The target is a heavy-metal-associated domain-containing protein from Flavobacteriaceae.

Target sequence: MSFLSENVIPGNYGKKFTTDAKHPDEFKQIEENLMKLDGVKDVMFENGSKPTVFVIHTNKVVTVKAIEDKVKELELHAVPTGPFFPLA

Starting nanobody, with residues numbered sequentially along the chain: QVQLVESGGGLVQAGGSLRLSCAASRRIDDSFAMAWFRQAPGKEREFVAKIYIQYGLQTYGDSVKGRFTISRDNAEYLVYLQMDSLKPEDTAVYYCAAIELSSYSGGYSRYRYWGQGTQVTVSS

Folding the sequences together gives this model.
């Protein structure tokens, strides 16, 4: 279902992404770059996942495209996966 | 179950330093990330710093990068936030938080455990 790849993430929601990043230095770069986006409250990398998974928490609407573009600035890629989930 | 207690807050002059501590009720092992957040009056809670225990990887918010350092003790019960070159805009209540990281939990990753906060006030 491609609905999620084109959509916005509502404020106060979480969303998982997979990424081709493999090294902790890349995780650091992704997290810190994404935290620059207005509406991104937190980014968390999950332990030991393959492919690598990170979770974004929002406090305002954030587009999936904005997230994908921020990761692309680092010459890495992120793909949304799974449903949006409310925080709280 | 993890209980978190912050300490080390206080009043400090701009340009000064302060070290916050977060004591955990149990050993902080590789399954955790630990973080500091802060909240100033009338503002939303802001990410400050995070340490992923598995890799020793530290990440920082832009406003504190280069001035703050997150670390942990060898006994694995304490997480520290060293705050140098403090500015009045760093004035806030600082909260310690913990999340158990797992792609297999069946739930959403989130910070499940929070301390009650410690006040940091930076005077000009």
């Amino acid at each position: 279902m491609s609905f999620l790849s084109e959509n916005v993430i509502p404020g106060n929601y979480g969303k998982k992404f997979t990424t081709d990043a493999k090294h902790p230095d890349e995780f650091k770069q992704i997290e810190e770059n994404l935290m620059k986006l207005d509406g991104v409250k937190d980014v968390m990398f999950e332990n030991g996942s393959k492919p690598t998974v990170f979770v974004i928490h929002t406090n305002k609407v954030v587009t999936v495209k904005a997230i994908e573009d921020k990761v692309k600035e680092l010459e890495l890629h992120a793909v949304p996966t799974g449903p949006f989930f409310p925080l709280a | 179950q993890v209980q978190l207690v912050e300490s080390g807050g206080g009043l400090v002059q701009a340009g000064g330093s302060l070290r916050l501590s977060c004591a955990a009720s149990r050993r902080i092992d590789d399954s955790f990330a630990m973080a500091w957040f802060r909240q100033a009056p009338g503002k939303e809670r802001e990410f400050v710093a995070k340490i992923y225990i598995q890799y020793g990887l530290q990440t920082y918010g832009d406003s504190v990068k280069g001035r703050f350092t997150i670390s942990r003790d060898n006994a694995e019960y304490l997480v520290y936030l060293q705050m140098d070159s403090l500015k009045p805009e760093d004035t806030a209540v600082y909260y310690c938080a913990a999340i158990e990281l797992s792609s297999y939990s069946g739930g959403y990753s989130r910070y499940r455990y929070w301390g009650q906060g410690t006040q940091v006030t930076v005077s000009s």

All structures here are predicted, and every effect on binding is computed from those models rather than measured.

The first mutant, Y52R+Y108R+Y111T, is predicted to impair binding severely, and the starting design remains the reference. In that design, the binder's Tyr52 in CDR2 lies against the target's Glu31 and Phe45, hydrogen bonding to Glu31 and to the Phe45 backbone. In CDR3, Tyr108 and Tyr111 rest on the target's Phe85 and Met44. The mutant cannot be placed reliably on the target. Losing so much aromatic surface is a plausible cause, but no single substitution can be blamed.

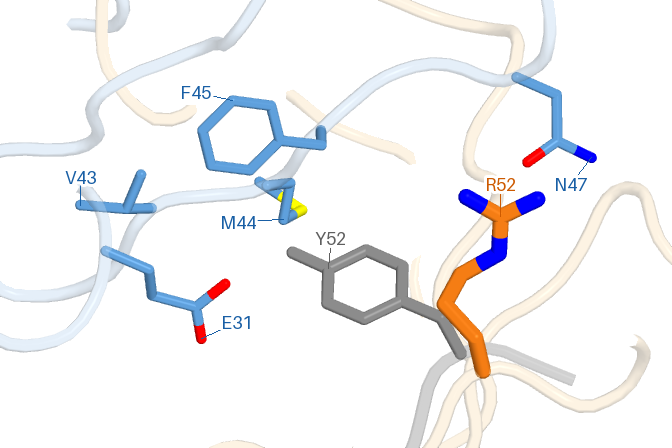
Y52R overlaid on the reference pose near the target's Glu31 and Phe45, with the old side chain gray, the new one orange and target residues blue. Throughout, dashed lines are the polar contacts of just the one model drawn; the description keeps to bonds found in a majority of the models.

With L57M+G106P+R110F, predicted affinity is higher, and this mutant becomes the reference. In CDR3, Arg110 only grazed the target, whereas Phe110 settles against its Asp42, Val43, Met44, Val55, His57 and Leu87, a largely nonpolar strand surface that should suit a ring. In CDR2, Met57 keeps leucine's contacts with the target's Pro24 and Lys28 and adds Phe27. Pro106 hardly meets the target, but its neighbors Gly107 and Tyr108 now form backbone hydrogen bonds with the target's Pro86 and Ala88. Some hydrogen bonds elsewhere are lost, and the gain belongs to the substitutions as a set.

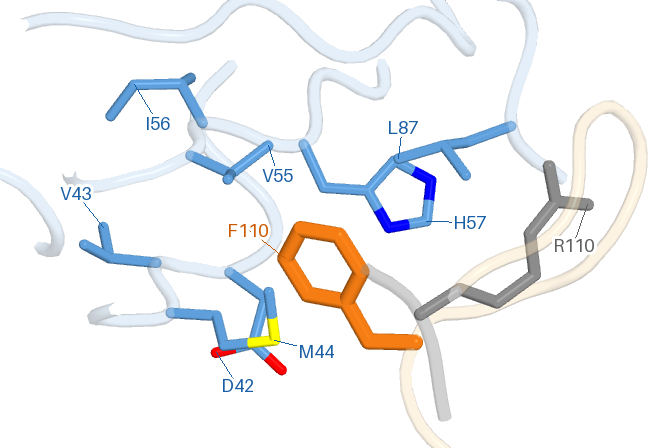
R110F among the target's Asp42, Val43, Met44, Val55, His57 and Leu87.

Y104L+P106L+Y108Q, all in CDR3, lowers predicted affinity and is dropped. The binder's Tyr104 hydrogen bonded to the target's Lys16 and lay against Met44 and Phe85. Leucine keeps Met44 and finds Glu46 and Val55, but gives up Lys16 and Phe85. Leu106 and Gln108 make no lasting contact, and the loop's backbone bonds to the target's Pro86 and Ala88 disappear, suggesting a looser hold on the target's tail.

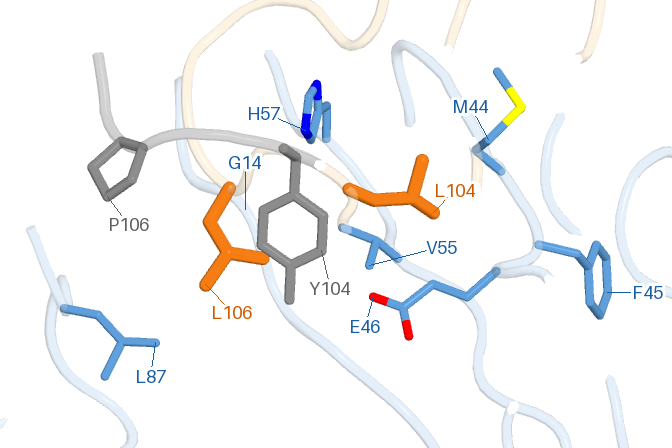
Y104L and P106L near the target's Met44, Glu46 and Val55, with the reference overlaid on the mutant's pose.

Predicted affinity falls sharply with K50E. The reference's Lys50, in CDR2, forms salt bridges with the target's Glu31 and Asp42 and a hydrogen bond to the Val43 backbone. Glutamate puts a negative charge between those acids and cannot donate that bond, which probably explains why no dependable complex emerges. Lysine stays.

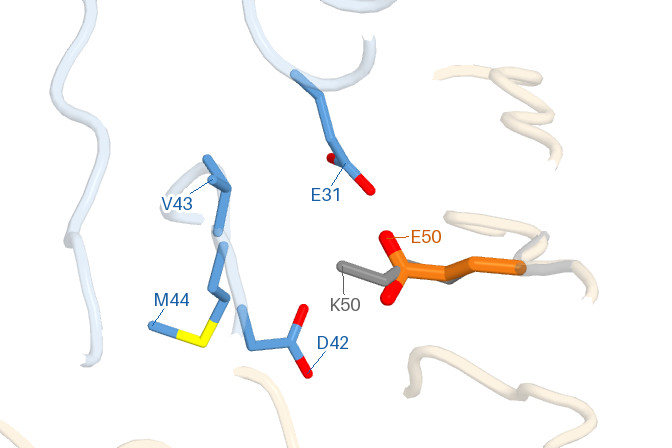
K50E overlaid on the reference pose beside the target's Glu31, Asp42 and Val43.

Q58V, also in CDR2, is predicted to impair binding and is not kept. The binder's Gln58 hydrogen bonds to the target's Lys28 through its backbone, and valine does the same, so the contacts do not explain the loss.

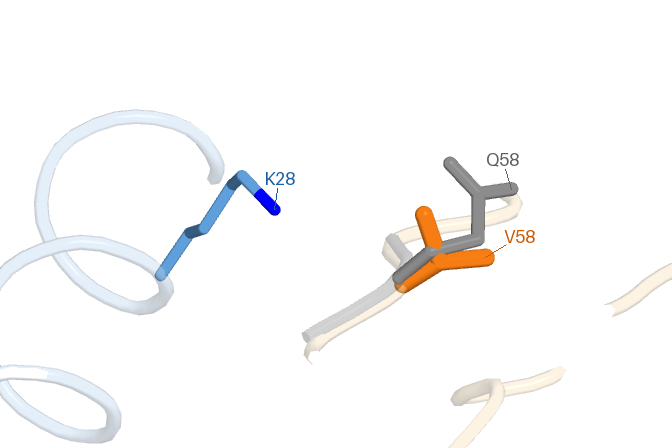
Q58V next to the target's Lys28.

Y52M brings a large drop in predicted affinity, so the binder keeps Tyr52. Methionine is hydrophobic, but it has neither the flat ring that lies against the target's Glu31 and Phase-matched hydroxyl needed for tyrosine's hydrogen bonds. With no trustworthy model of this complex, either loss could be responsible.

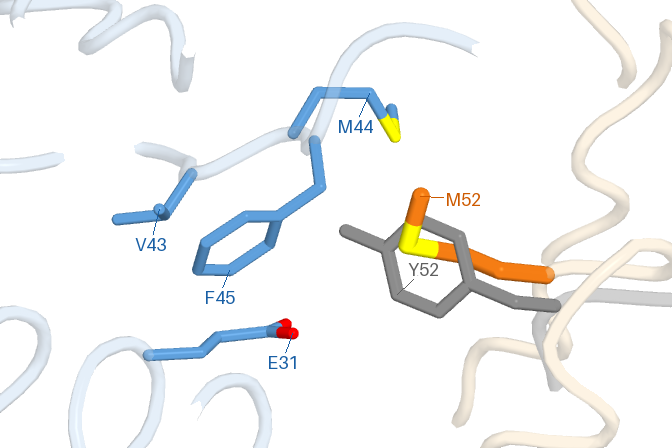
Y52M near the target's Glu31, Val43, Met44 and Phe45.

For F110Y, predicted affinity is much lower. The binder's new tyrosine still meets the target's Asp42, Met44 and His57 and reaches Lys41, but loses phenylalanine's contacts with Val43, Val55 and Leu87. The CDR3 backbone bonds to the target's Pro86 and Ala88 also go, despite new contacts from the binder's Tyr104 and Pro106. The hydroxyl seems to fit poorly in this nonpolar spot, displacing the ring and the loop with it. Phe110 is retained.

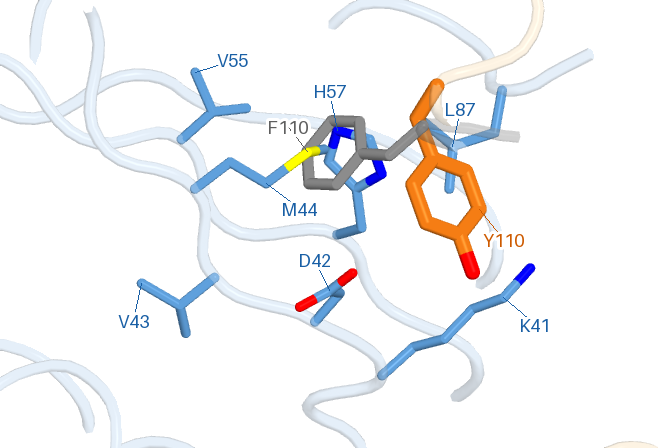
F110Y with the target's Lys41, Asp42, Val43, Met44, Val55, His57 and Leu87.

K50W+T59K+Y111N is predicted to impair binding heavily and is set aside. Tryptophan removes the charge that the binder's Lys50 offered to the target's Glu31 and Asp42. Lysine replaces the compact Thr59 of CDR2, which sat against the target's Lys28, Glu31 and Glu32 and hydrogen bonded to Glu31. Asparagine replaces a ring that touched the target's Asp42. The mutant's position is uncertain, though the lost salt bridges are a reasonable suspect.

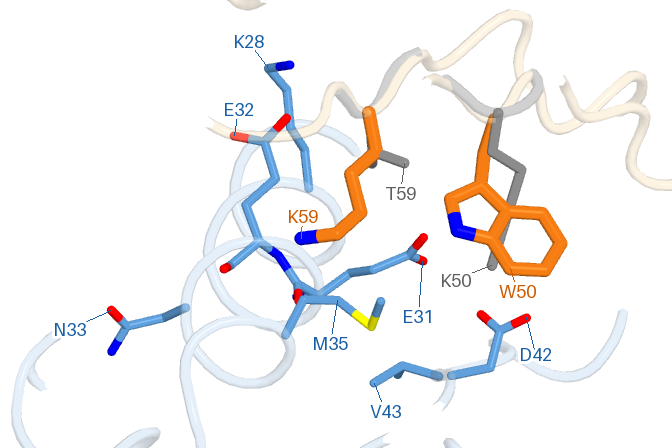
K50W and T59K overlaid on the reference pose near the target's Lys28, Glu31, Glu32 and Asp42.

Y104W gives lower predicted affinity, leaving the reference unchanged. The binder's tryptophan touches the target's Met44 and Val55 but, like leucine before it, loses the hydrogen bond to Lys16 and the contact with Phe85. In this pose, tyrosine's shape and polar tip appear more useful than hydrophobic bulk.

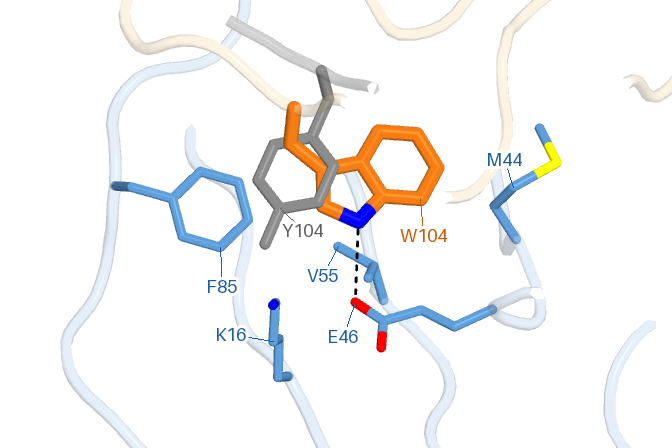
Y104W among the target's Lys16, Met44, Glu46, Val55 and Phe85.

Y52F is predicted to impair binding greatly and is discarded. It keeps the binder's ring and removes only the hydroxyl, yet the complex can no longer be modelled with confidence. Taken with Y52M, this suggests that the hydrogen bonds to the target's Glu31 and Phe45 backbone are what make tyrosine so valuable here.

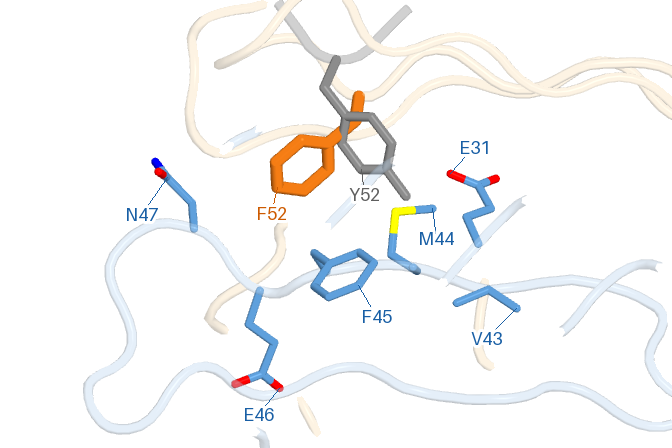
Y52F beside the target's Glu31, Val43, Met44 and Phe45.

Predicted affinity is about the same with Y55H+T59I+Y108L, and the reference stands. In CDR2, His55 keeps tyrosine's contact with the target's Pro24 but not Phe27. Ile59 still lies against the target's Lys28 and Glu31, without threonine's hydrogen bond or its contact with Glu32. In CDR3, Leu108 preserves the bond to the target's Ala88, which uses only backbone atoms. These positions seem to allow some latitude, although opposing effects could be cancelling.

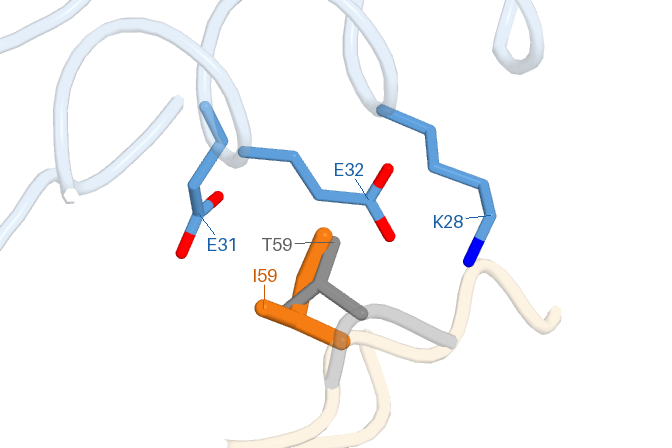
T59I against the target's Lys28, Glu31 and Glu32.

M57Q+G107S+S109F sends predicted affinity far lower and is not adopted. Glutamine puts a polar group where the binder's Met57 lay along the target's Pro24, Phe27 and Lys28. Serine replaces Gly107, whose backbone bonded to the target's Pro86, and a bulky ring replaces Ser109, which only brushed the target's Ala88. Lost nonpolar contact or a crowded CDR3 could be at fault, but there is no reliable structure to tell them apart.

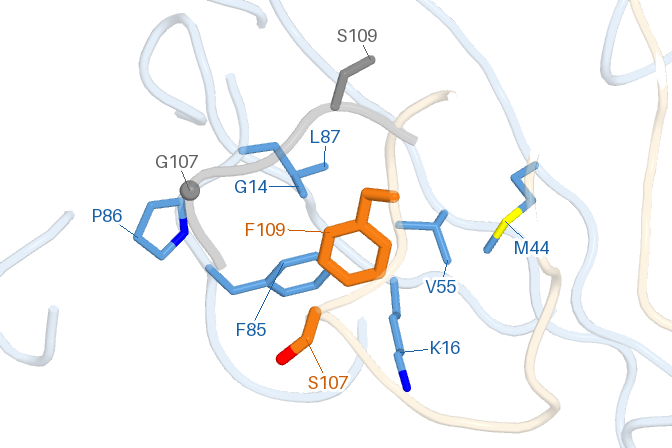
S109F and G107S overlaid on the reference pose near the target's Phe85, Pro86 and Leu87.

D30G+G107R+Y108W is predicted to improve binding and becomes the new reference. In CDR1, Asp30 scarcely reached the target's Asn47, while Gly30 hydrogen bonds to it through the backbone. In CDR3, Arg107 leans on the target's Phe85 and makes a backbone bond to Ala88 instead of Pro86. Trp108 trades tyrosine's backbone bond to Ala88 for packing against that residue. Larger side chains may cover the target's nonpolar tail better, though none is tested alone. The gain comes even as the binder's Lys50 loses its salt bridge to the target's Asp42.

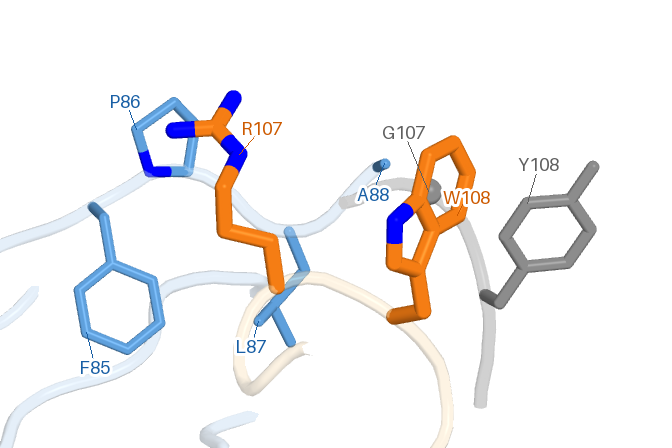
G107R and Y108W along the target's Phe85, Pro86, Leu87 and Ala88, with the reference overlaid on the mutant's pose.

Q58Y leaves predicted affinity far lower, with no convincing placement of the binder. Gln58's only contact is its backbone bond to the target's Lys28, so again the contacts offer no explanation. Both valine and tyrosine might disturb the local shape of CDR2, and glutamine stays.

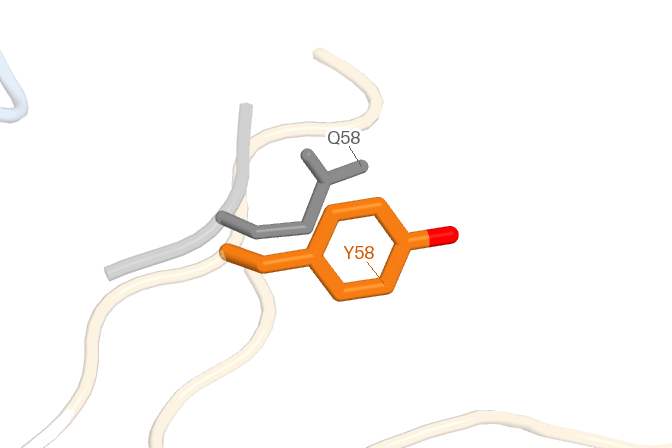
Q58Y, with no target residue close enough to be drawn.

Q54I+T59E+R107D is predicted to impair binding drastically and goes no further. In CDR2, isoleucine cannot reproduce the hydrogen bond from Gln54 to the target's Asn47, and Glu59 brings an acid next to the target's Glu31 and Glu32. In CDR3, aspartate lacks the long arm that Arg107 laid on the target's Phe85. Charge repulsion may contribute, but the model is too uncertain to separate these effects.

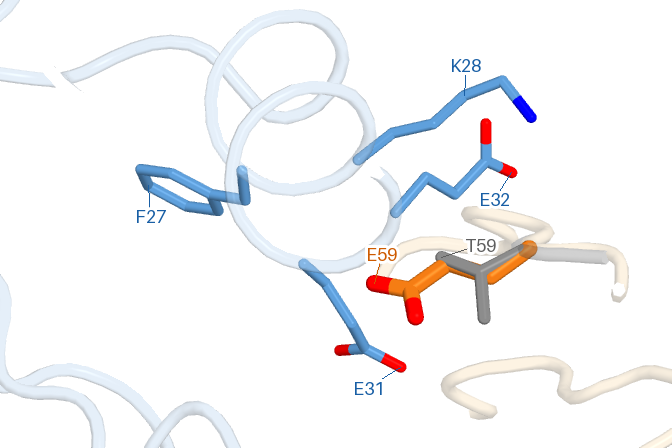
T59E overlaid on the reference pose near the target's Phe27, Lys28, Glu31 and Glu32.

With Y111E, predicted affinity rises, and the mutant takes over as the reference. The binder's Tyr111 touched the target's Met44, whereas glutamate makes no persistent contact. Instead, the whole pose shifts. The framework's Phe37 meets the target's Asp42, the framework's Glu44 hydrogen bonds to the target's Asn59, and the binder's Lys50 comes to rest on the target's Met44, while some packing against the target's Glu31 is lost. The benefit appears indirect, perhaps because removing the ring lets the binder sit differently.

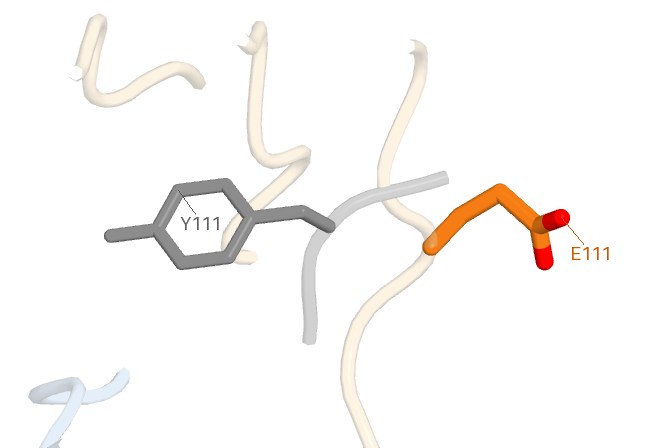
Y111E, with the reference overlaid on the mutant's pose and no target residue close enough to be drawn.

For G30H+K50Q+R112Y, predicted affinity drops steeply, and the reference is kept. In the shifted pose, CDR3's Arg112 forms a salt bridge with the target's Asp42, hydrogen bonds to His57 and lies against Met44, while the binder's Lys50 still pairs with the target's Glu31. The mutant removes both positive charges and adds bulk at Gly30, near the target's Asn47. It finds no credible binding position, plausibly because those acids lose their partners.

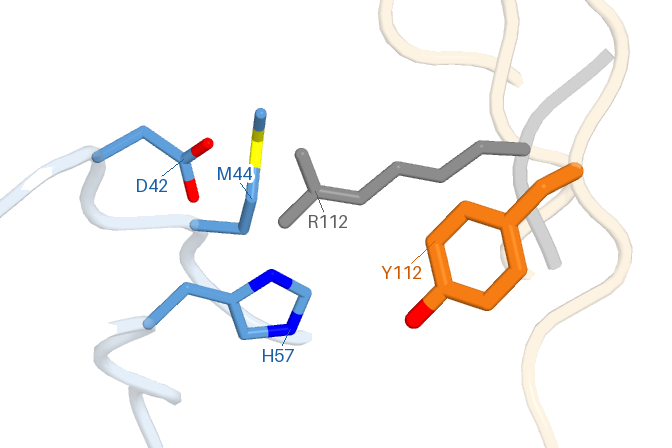
R112Y overlaid on the reference pose beside the target's Asp42, Met44 and His57.

G30L+S103P+Y104F is also predicted to impair binding severely and is not carried forward. The binder's Gly30 and CDR3's Ser103 make backbone hydrogen bonds to the target's Asn47 and Glu46, respectively. Leucine may crowd the first site, and proline has no backbone NH to offer at the second. Tyr104 no longer has a lasting target contact, so its hydroxyl is a less obvious suspect. Without a dependable model, the cause stays open.

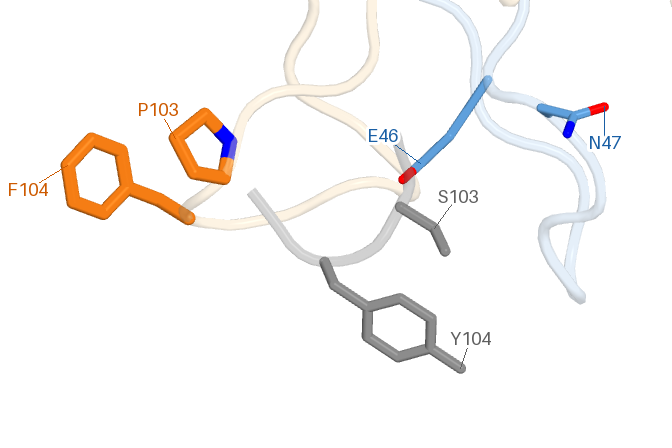
S103P and Y104F overlaid on the reference pose near the target's Glu46 and Asn47.

S103F on its own gives much lower predicted affinity and is dropped. The binder's new ring touches the target's Lys16 and Glu46, but serine's backbone bond to Glu46 is gone. So are the contacts of the binder's Phe37, Leu101 and Ser109 with the target's Asp42, Glu46 and His57, respectively. A small residue here probably lets CDR3 lie close to the target.

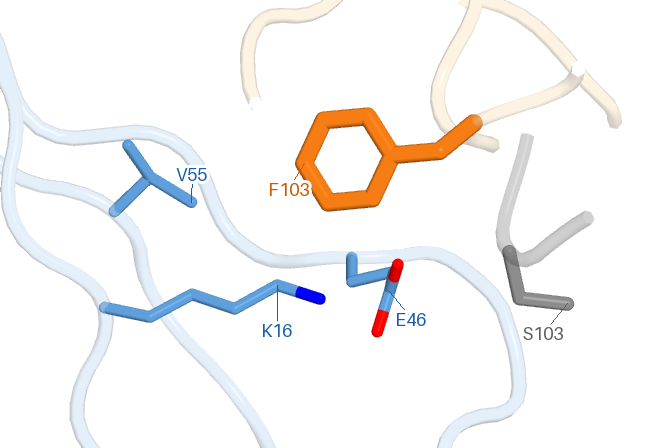
S103F near the target's Lys16, Glu46 and Val55, with the reference overlaid on the mutant's pose.

The best design overall is therefore D30G+L57M+G106P+G107R+Y108W+R110F+Y111E. Its interface is modelled with confidence, and its predicted affinity is far higher than that of the starting nanobody.

Final sequence: QVQLVESGGGLVQAGGSLRLSCAASRRIDGSFAMAWFRQAPGKEREFVAKIYIQYGMQTYGDSVKGRFTISRDNAEYLVYLQMDSLKPEDTAVYYCAAIELSSYSPRWSFERYWGQGTQVTVSS

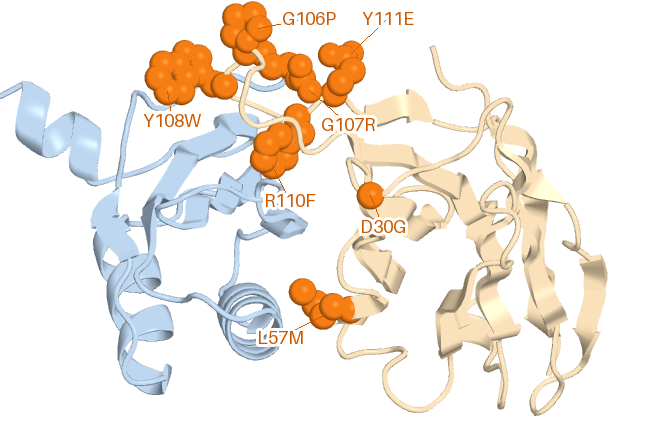
The final complex, with the target pale blue, the binder pale orange and the side chains that differ from the start as orange spheres.

The predictions favor a binder that meets this target's acids with positive charges and hydrogen bond donors. The clearest requirements are in CDR2: lysine at 50, pairing with the target's Glu31 and bonding to the Val43 backbone, and tyrosine at 52, bonding to Glu31 and the Phe45 backbone. In the final pose, the binder's Arg112 supplies the partner for the target's Asp42. Glutamine is preferred at binder position 58, for reasons the contacts do not reveal.

Nonpolar surfaces carry much of the rest. The models favor phenylalanine at binder position 110, over the target's Met44 and Val55. They also support Met57 against the target's Phe27 and Lys28, and Trp108, which ends up against its Gly82, Pro83 and Phe85, though both arrived alongside other substitutions. Small residues at binder positions 30 and 103 appear to help the backbone reach the target's Asn47 and Glu46, and position 111 does better as a glutamate without target contacts than as a tyrosine with them. The changes to avoid, by these predictions, are an acid at 50, loss of the hydroxyl at 52, an added hydroxyl at 110, and a bulky ring at 58 or 103.